The binder covers a largely hydrophobic surface of a DUF5069 domain-containing protein from a Gemmatimonadota bacterium, formed by the target's N-terminal loop and several neighboring helices. The binder is a 72-residue miniprotein that presents two helices to this surface. All structures and outcomes described here come from prediction, not measurement.

Target sequence: MAPTLSSIDQGPLGICQLPRTWLKTCLRARGWLHLDYPDCAEGSLDQRCLQTLQVDQDAALAFLREEMPTYLAFEDWVRQEGTIKEEAVAAFNQRLLEREHNAAKQAEIHATLQRPPTWTSGVLLNHLEDWHYAHQGLVGQ

Starting binder sequence: MKEKLLEILEEFRKESSDYLLENGSLNEFIEYDKEFFKIFEKVIKYIDDDDDDDFTEDDLRDMLKKLRNKFR

Predicted complex (target, then binder):
């Protein structure tokens, strides 16, 4: 299945991506994450998010896979194991917003959906792309 | 407009995600995801199907209200 959490969703900690990383990793551990969704691949938003928080990637993945925590319990773990610097978090979040408005990325998503360039909201396009892959996974099963 | 339906879905998704991140277990989040995707697929089918003119914003809001009540 695909996650309903987008890359720009935030919990109380206030960093983008972290809720999506939590959900994807937990879904993968249960074998429910769609195969096309990488978790913590090199250069991924998952990896960059954990790096911004100065959290050891292997430790975070192990914690999520073993404990299957609530999201707030995961944030508590991150606060204990990482280092939260407000300016680094703000810069990471800003880069995601700029990426969301990228015209080349939006054109790529429209091509994936097999639609003319109809929508201009990056958030909506990211959800449509996620939901498209979720639908393909259901049909392919 | 058909685009309005997707905006309503995203607004609801954000509201629900914010609530469940602070108040829900992983299992509750997964069950919410499954139900939300059913509604999403119905909206996408309506958007792609010119012959289904009886689906409205009120119909969507009614389905979303039921979903909200299930997970609140």
């Amino acid at each position: 299945m695909a996650p309903t959490l987008s890359s720009i969703d935030q919990g109380p900690l206030g960093i983008c991506q972290l809720p999506r990383t939590w959900l994807k990793t937990c879904l993968r551990a249960r074998g429910w994450l769609h195969l096309d969704y990488p978790d913590c691949a090199e250069g991924s938003l998952d990896q960059r998010c954990l790096q911004t928080l100065q959290v050891d990637q292997d430790a975070a993945l192990a914690f999520l896979r073993e404990e299957m925590p609530t999201y707030l319990a995961f944030e508590d773990w991150v606060r204990q194991e990482g280092t939260i610097k407000e300016e680094a978090v703000a810069a990471f979040n800003q880069r995601l917003l700029e990426r969301e408005h990228n015209a080349a990325k939006q054109a790529e998503i429209h091509a994936t959906l097999q639609r003319p360039p109809t929508w201009t909201s990056g958030v909506l396009l990211n959800h449509l792309e996620d939901w498209h892959y979720a639908h393909q996974g259901l049909v392919g099963q | 407009m058909k685009e309005k339906l997707l905006e309503i879905l995203e607004e609801f998704r954000k509201e629900s995600s914010d609530y469940l991140l602070e108040n829900g277990s992983l299992n509750e989040f997964i069950e919410y995801d499954k139900e939300f995707f059913k509604i999403f697929e119905k909206v996408i089918k309506y958007i792609d199907d010119d012959d289904d003119d009886d689906f409205t914003e009120d119909d969507l809001r009614d389905m979303l209200k039921k979903l909200r009540n299930k997970f609140r």

Each variant is compared with the parent sequence, the best design up to that point. Residues belong to the binder unless identified as the target's.

The first variant combines F37L and E41A in helix 2. F37 lies against target A2, T4, W131 and A134, while E41 grazes target H135 and L138. Upon these substitutions, the complex is predicted to form about as readily, and the parent sequence stays. L37 retains only target T4, and A41 makes no stable contact. The substitutions may each be neutral or may offset one another.

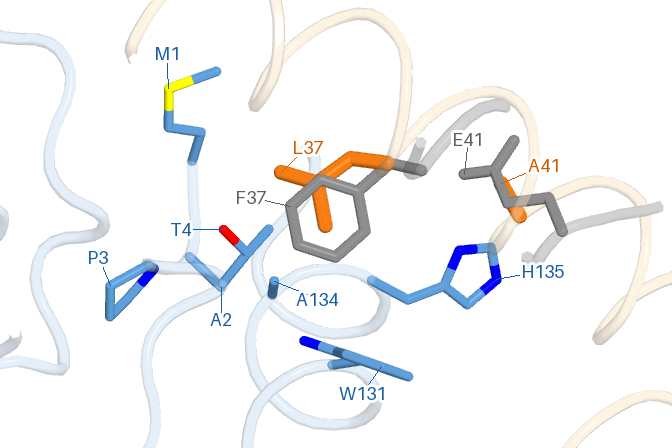
F37L and E41A near target T4, W131 and H135, with old side chains in gray, new ones in orange and target residues in blue. Each close-up shows one of several predicted models, with close polar atoms joined by dashes; only those that persist from model to model count as bonds in the text.

E41A alone removes the glutamate that brushes target H135 and L138. In this variant, the binder's modelled hold on the target is stronger, and it becomes the parent sequence. A41 only skims target H135, but F40 now meets that histidine, F36 gains target T4 and E3 gains target T118, while D33 loses target M1. Alanine favors helices and takes little room, which may let its neighbors settle closer. The result also suggests that F37L offsets this benefit in the first variant.

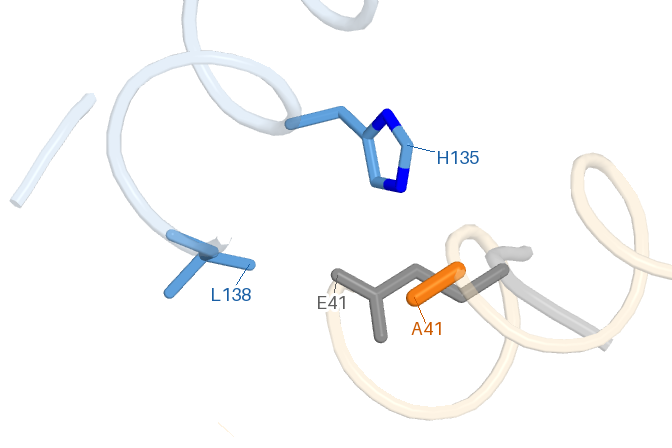
E41A beside target H135 and L138.

N27D and D48N alter two polar contacts of helix 2: a hydrogen bond from N27 to target R30 and a salt bridge from D48 to target R115. Predicted affinity goes down, and neither is kept. D27 forms a salt bridge with target R30, whereas N48 has only marginal contact with target R115. The lost charge pair may outweigh the new one, although the effects are not separated.

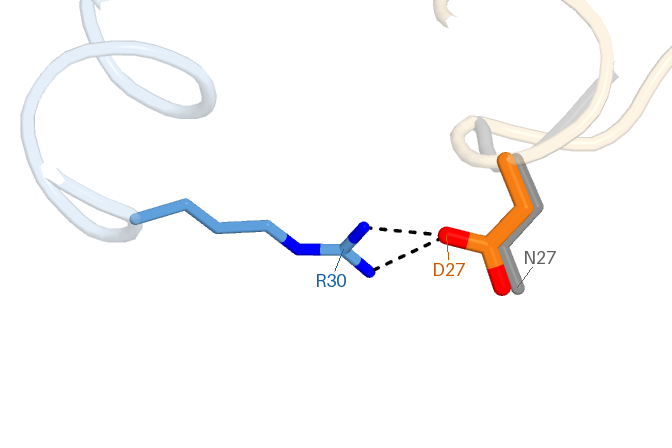
N27D beside target R30.

The next variant carries E22R, F29M and D48N. E22, in helix 1, rests on target P12 and L72; F29, in helix 2, contacts target L5, W22 and L23; and D48 pairs with target R115. The variant and the parent sequence are predicted to bind about equally, so the parent sequence stays. R22 keeps only target P12, and the salt bridge at 48 is again lost, evidently a tolerable loss here. M29 reaches the same residues as phenylalanine, suggesting that a long, flexible hydrophobic chain can stand in for the ring.

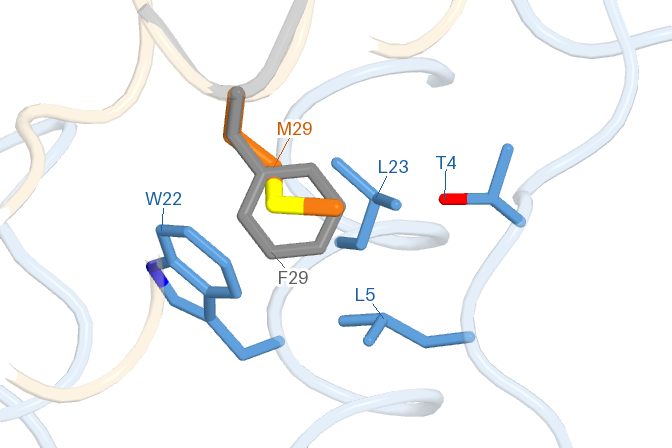
F29M among target T4, L5, W22 and L23.

F29M is then combined with F36Y and D50E. F29 sits against target L5, W22 and L23, F36 contacts target T4 and W131, and the loop residue D50 has no lasting contact. With these substitutions, the complex is predicted to form far less readily, and they are discarded. No reliable binding arrangement emerges. Since F29M is tolerated in the preceding variant and position 50 is off the interface, suspicion falls on the added hydroxyl of Y36.

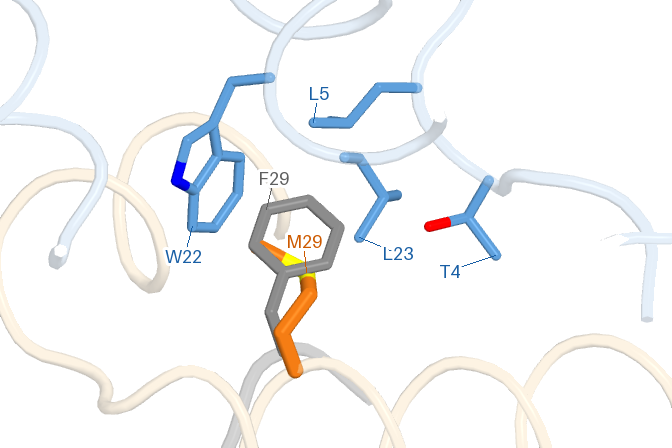
F29M with target T4, L5, W22 and L23.

E3R, E22Q and F37D involve both helices. E3 touches target T118 and W119, E22 touches target P12 and L72, and F37 spans target A2, P3, T4, W131 and A134. The binder's predicted hold is much weaker, and the variant is dropped. The model cannot place it with confidence. A carboxylate at the largely nonpolar site of residue 37 is a plausible cause, though the charge reversal at position 3 may contribute.

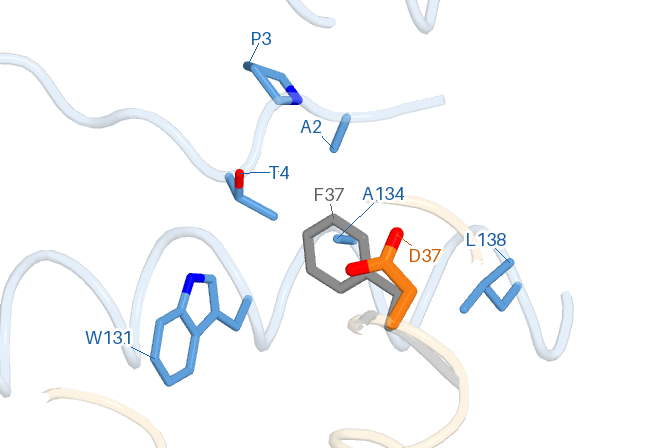
F37D, laid onto the parent sequence's pose, near target A2, T4, W131 and A134.

F29Y, F36H and A41P all fall in helix 2, where F29 contacts target L5, W22 and L23, F36 contacts target T4 and W131, and A41 skims target H135. Predicted affinity drops sharply, and the parent sequence stands. The binder's position is again uncertain. Any of these could be responsible, since two put polar groups into hydrophobic contacts and proline disrupts helical hydrogen bonding.

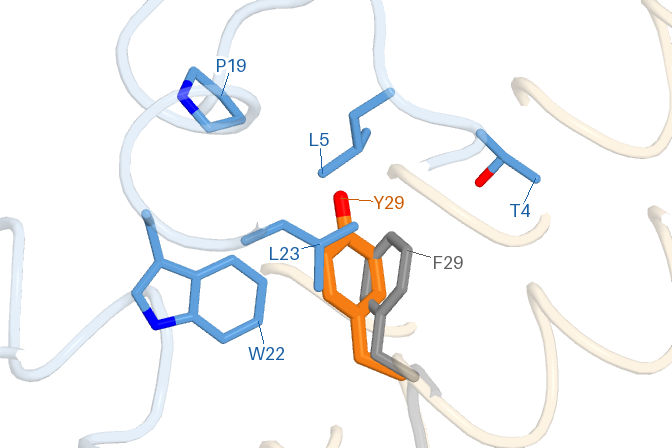
F29Y, laid onto the parent sequence's pose, near target L5, P19, W22 and L23.

L26A is paired with F36Y. L26, early in helix 2, lies against target W22, C26 and M68, and F36 against target T4 and W131. This variant is predicted to bind far more weakly than the parent sequence and is set aside. A26 keeps only target M68, and Y36 only target T4. I30 gains target C26 and R30, and K14 pairs with target D9, but E3 and L6 both leave target W119. The binder appears to shift, for which either substitution could be responsible.

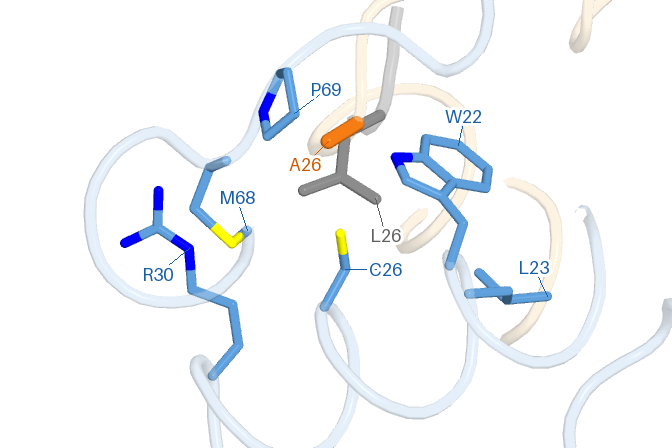
L26A near target W22, C26 and M68.

The next substitutions are D18E, K34F and F37H. D18, in helix 1, grazes target Q10, K34 touches target M1, and F37 covers target A2, P3, T4, W131 and A134. The complex is expected to form much less readily, and none is retained. E18 has no stable contact, and F34 stays on target M1. H37 touches target M1 and hydrogen bonds to the backbone of target A2, but loses target W131 among others. The polar ring may be a poor replacement for hydrophobic contact, though its effect is not isolated.

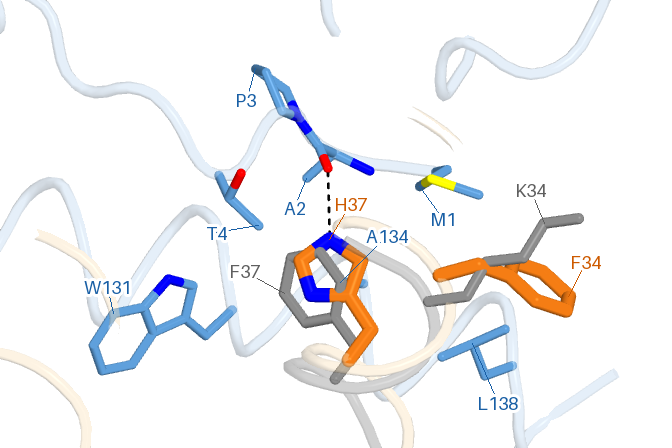
F37H and K34F near target M1, A2, T4 and W131.

E7K, L26F and F36Y are tested together. E7, in helix 1, brushes target L124; L26 contacts target W22, C26 and M68; and F36 contacts target T4 and W131. The modelled hold on the target is far weaker, and the variant is rejected. No dependable complex is obtained. F26 may crowd its site, but F36Y has accompanied a large predicted loss each time it appears, making it a recurring suspect.

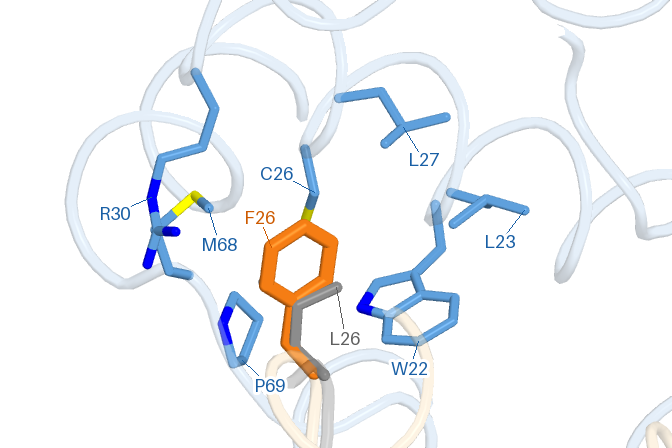
L26F near target W22, C26, R30 and M68.

E22R, L26A and N27D cluster around the turn between the helices. E22 rests on target P12 and L72, L26 on target W22, C26 and M68, and N27 hydrogen bonds to target R30. Predicted affinity goes up, and this variant becomes the parent sequence. R22 keeps target P12, A26 retains all of leucine's partners, and D27 forms a salt bridge with target R30. I30 trades target M1 for target C26 and R30, and K14 pairs with target D9. The smaller residue 26 may let helix 2 approach more closely. Each substitution has already appeared without a net benefit, so the credit belongs to the combination.

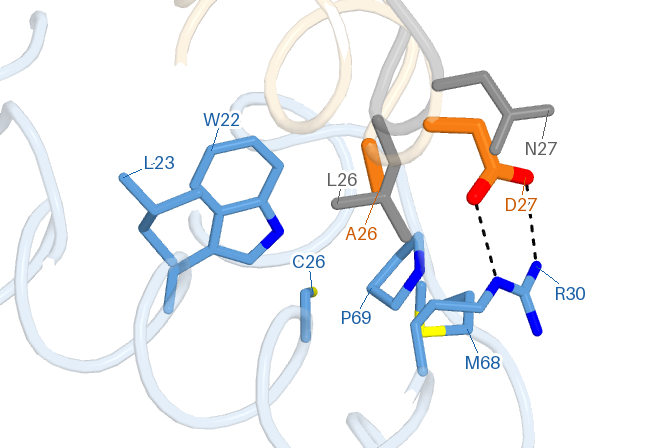
L26A and N27D near target W22, C26, R30 and M68.

D33L replaces a helix 2 aspartate that touches target M1, P3 and T4 and hydrogen bonds to both the backbone and side chain of target T4. Against the parent sequence, the variant is predicted to bind much more weakly, and D33 is retained. L33 gains target L23 and L27 but loses target P3 and cannot form the hydrogen bonds. Added hydrophobic contact apparently does not compensate for leaving the polar groups of target T4 without their partner.

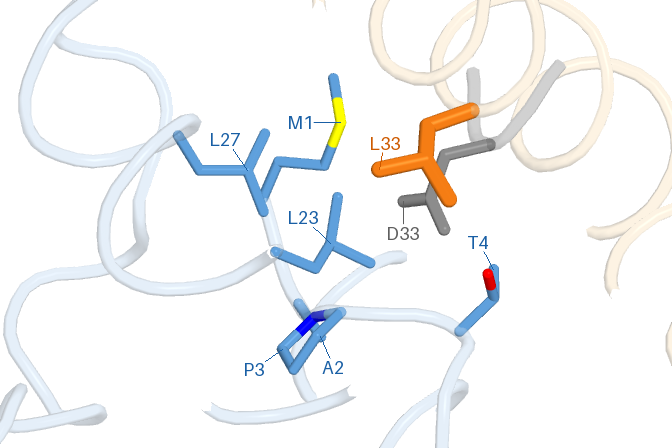
D33L near target M1, T4, L23 and L27.

E31S and D33E change a residue with no steady target contact and the aspartate bonded to target T4, respectively. The complex is predicted to form about as readily, leaving the parent sequence in place. S31 remains off the interface, while E33 preserves the hydrogen bonds and also reaches target L23. The carboxylate thus seems to matter more than side-chain length.

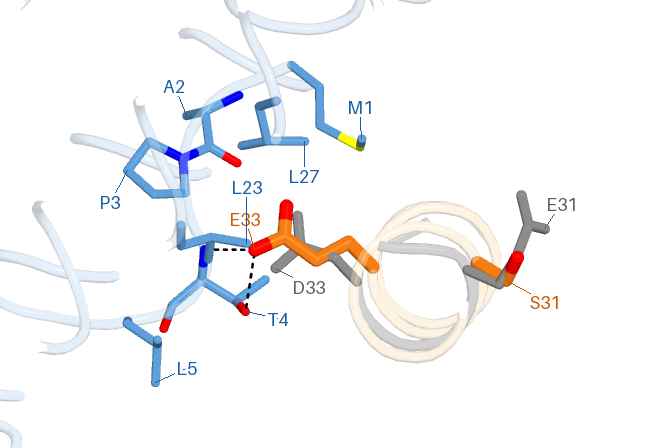
D33E and E31S, with target M1, P3, T4 and L23.

F29L substitutes a branched aliphatic chain for the ring that contacts target L5, W22 and L23. The binder's computed hold is far weaker, and F29 stays. L29 keeps target W22 and L23 but not L5, and E10 gains target L124. Because the tolerated methionine does contact target L5, reach probably matters more here than aromaticity.

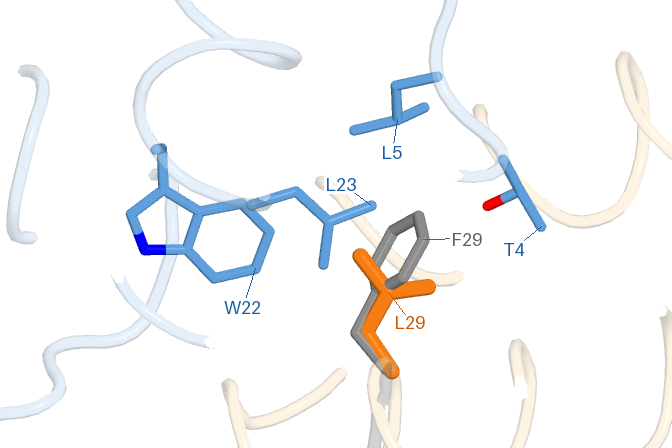
F29L among target L5, W22 and L23.

L21K is combined with F37M. L21, in helix 1, nestles among target L5, P19, W22 and Y71, and F37 contacts target M1, A2, P3, T4 and W131. Predicted affinity falls steeply, and both are discarded. The model finds no convincing placement. Methionine remains hydrophobic, so the likelier cause is the lysine charge entering a nonpolar pocket.

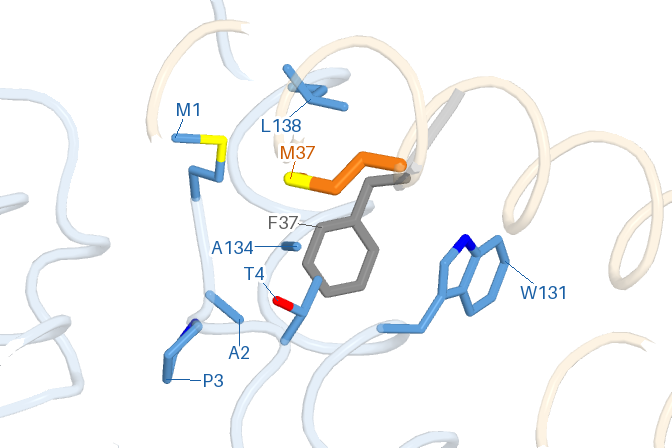
F37M, laid onto the parent sequence's pose, near target M1, P3, T4 and W131.

F29V puts a small, beta-branched residue in place of the ring against target L5, W22 and L23. The variant is predicted to bind more weakly than the parent sequence and is not kept. V29 also misses target L5, and A26 loses target W22. This supports a need for reach, although the contacts do not explain why valine costs less than leucine.

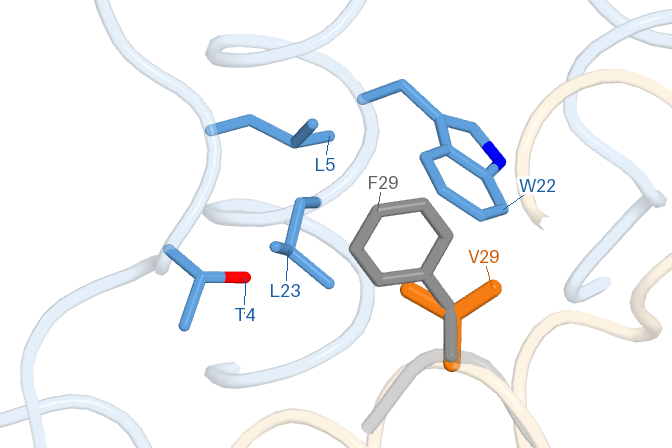
F29V among target L5, W22 and L23.

R22F and I30M change the arginine resting on target P12 and the helix 2 isoleucine that contacts target C26, L27, R30 and W32. The complex is expected to form far less readily, and the parent sequence is retained. F22 adds target L72, while M30 trades target C26 and R30 for target M1. R13 loses its hydrogen bond to the backbone of target T4, K14 its salt bridge with target D9, and A26 its contact with target M68. These dispersed losses suggest altered seating, which either substitution could cause.

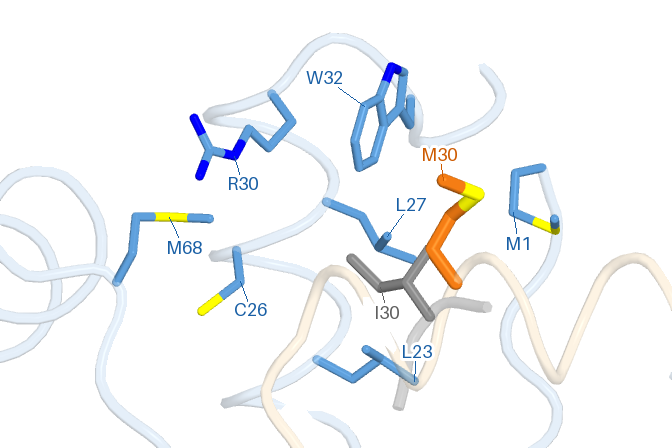
I30M near target M1, C26, L27, R30 and W32.

R22V alone replaces the arginine on target P12. The predicted hold is essentially unchanged, and R22 remains. V22 contacts target P12 and L72, as the original glutamate does. This position therefore appears not to need a positive charge.

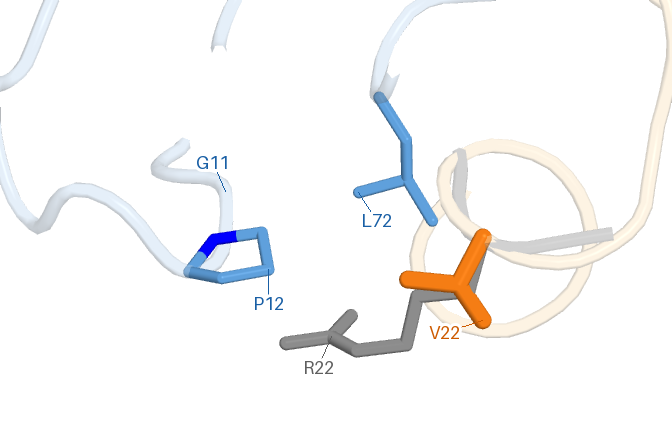
R22V beside target P12 and L72.

F37L is paired with D50E. F37 touches target M1, A2, P3, T4 and W131, and D50 has no lasting target contact. Predicted affinity goes up, and both substitutions are carried forward. L37 keeps target M1, T4 and W131, while E50 stays off the interface. Unlike in the first variant, leucine retains the tryptophan contact, perhaps because the intervening substitutions reposition helix 2. The contacts do not account for the gain, however, and neither substitution is isolated.

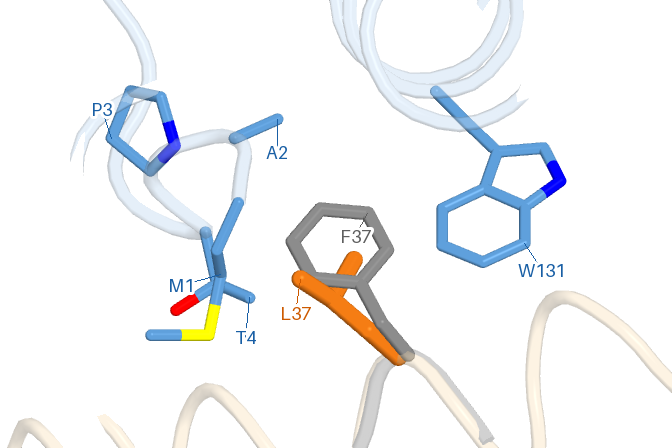
F37L near target M1, T4 and W131.

This variant is the best design overall. It carries E22R, L26A, N27D, F37L, E41A and D50E, has a confidently modelled interface, and is predicted to bind far better than the starting design.

Final binder sequence: MKEKLLEILEEFRKESSDYLLRNGSADEFIEYDKEFLKIFAKVIKYIDDEDDDDFTEDDLRDMLKKLRNKFR

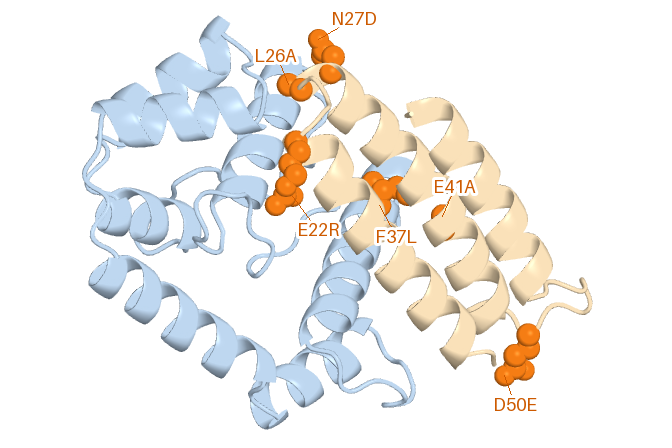
The final complex, with the target in pale blue, the binder in pale orange and side chains that differ from the start as orange spheres.

For this target, the predictions favor hydrophobic side chains around target L5 and W22, together with a carboxylate at binder position 33 that hydrogen bonds to target T4. Position 29 needs enough reach to meet target L5: phenylalanine serves and methionine appears to, whereas leucine and valine fall short. Evidence from combined substitutions supports keeping L21, I30 and F36, with leucine or phenylalanine at 37 against target W131. Alanine is favored at 41, and at 26 when accompanied by R22 and by D27, which pairs with target R30. Position 22 tolerates several side chains. L6 against target W119, R13 against target D9 and H127, and F40 against target L128 and W131 persist in the interface but are not varied. The predictions argue against losing the hydrogen bonds at 33 and, less conclusively, against charged or polar groups at 21, 36 and 37, even the single hydroxyl of a tyrosine at 36.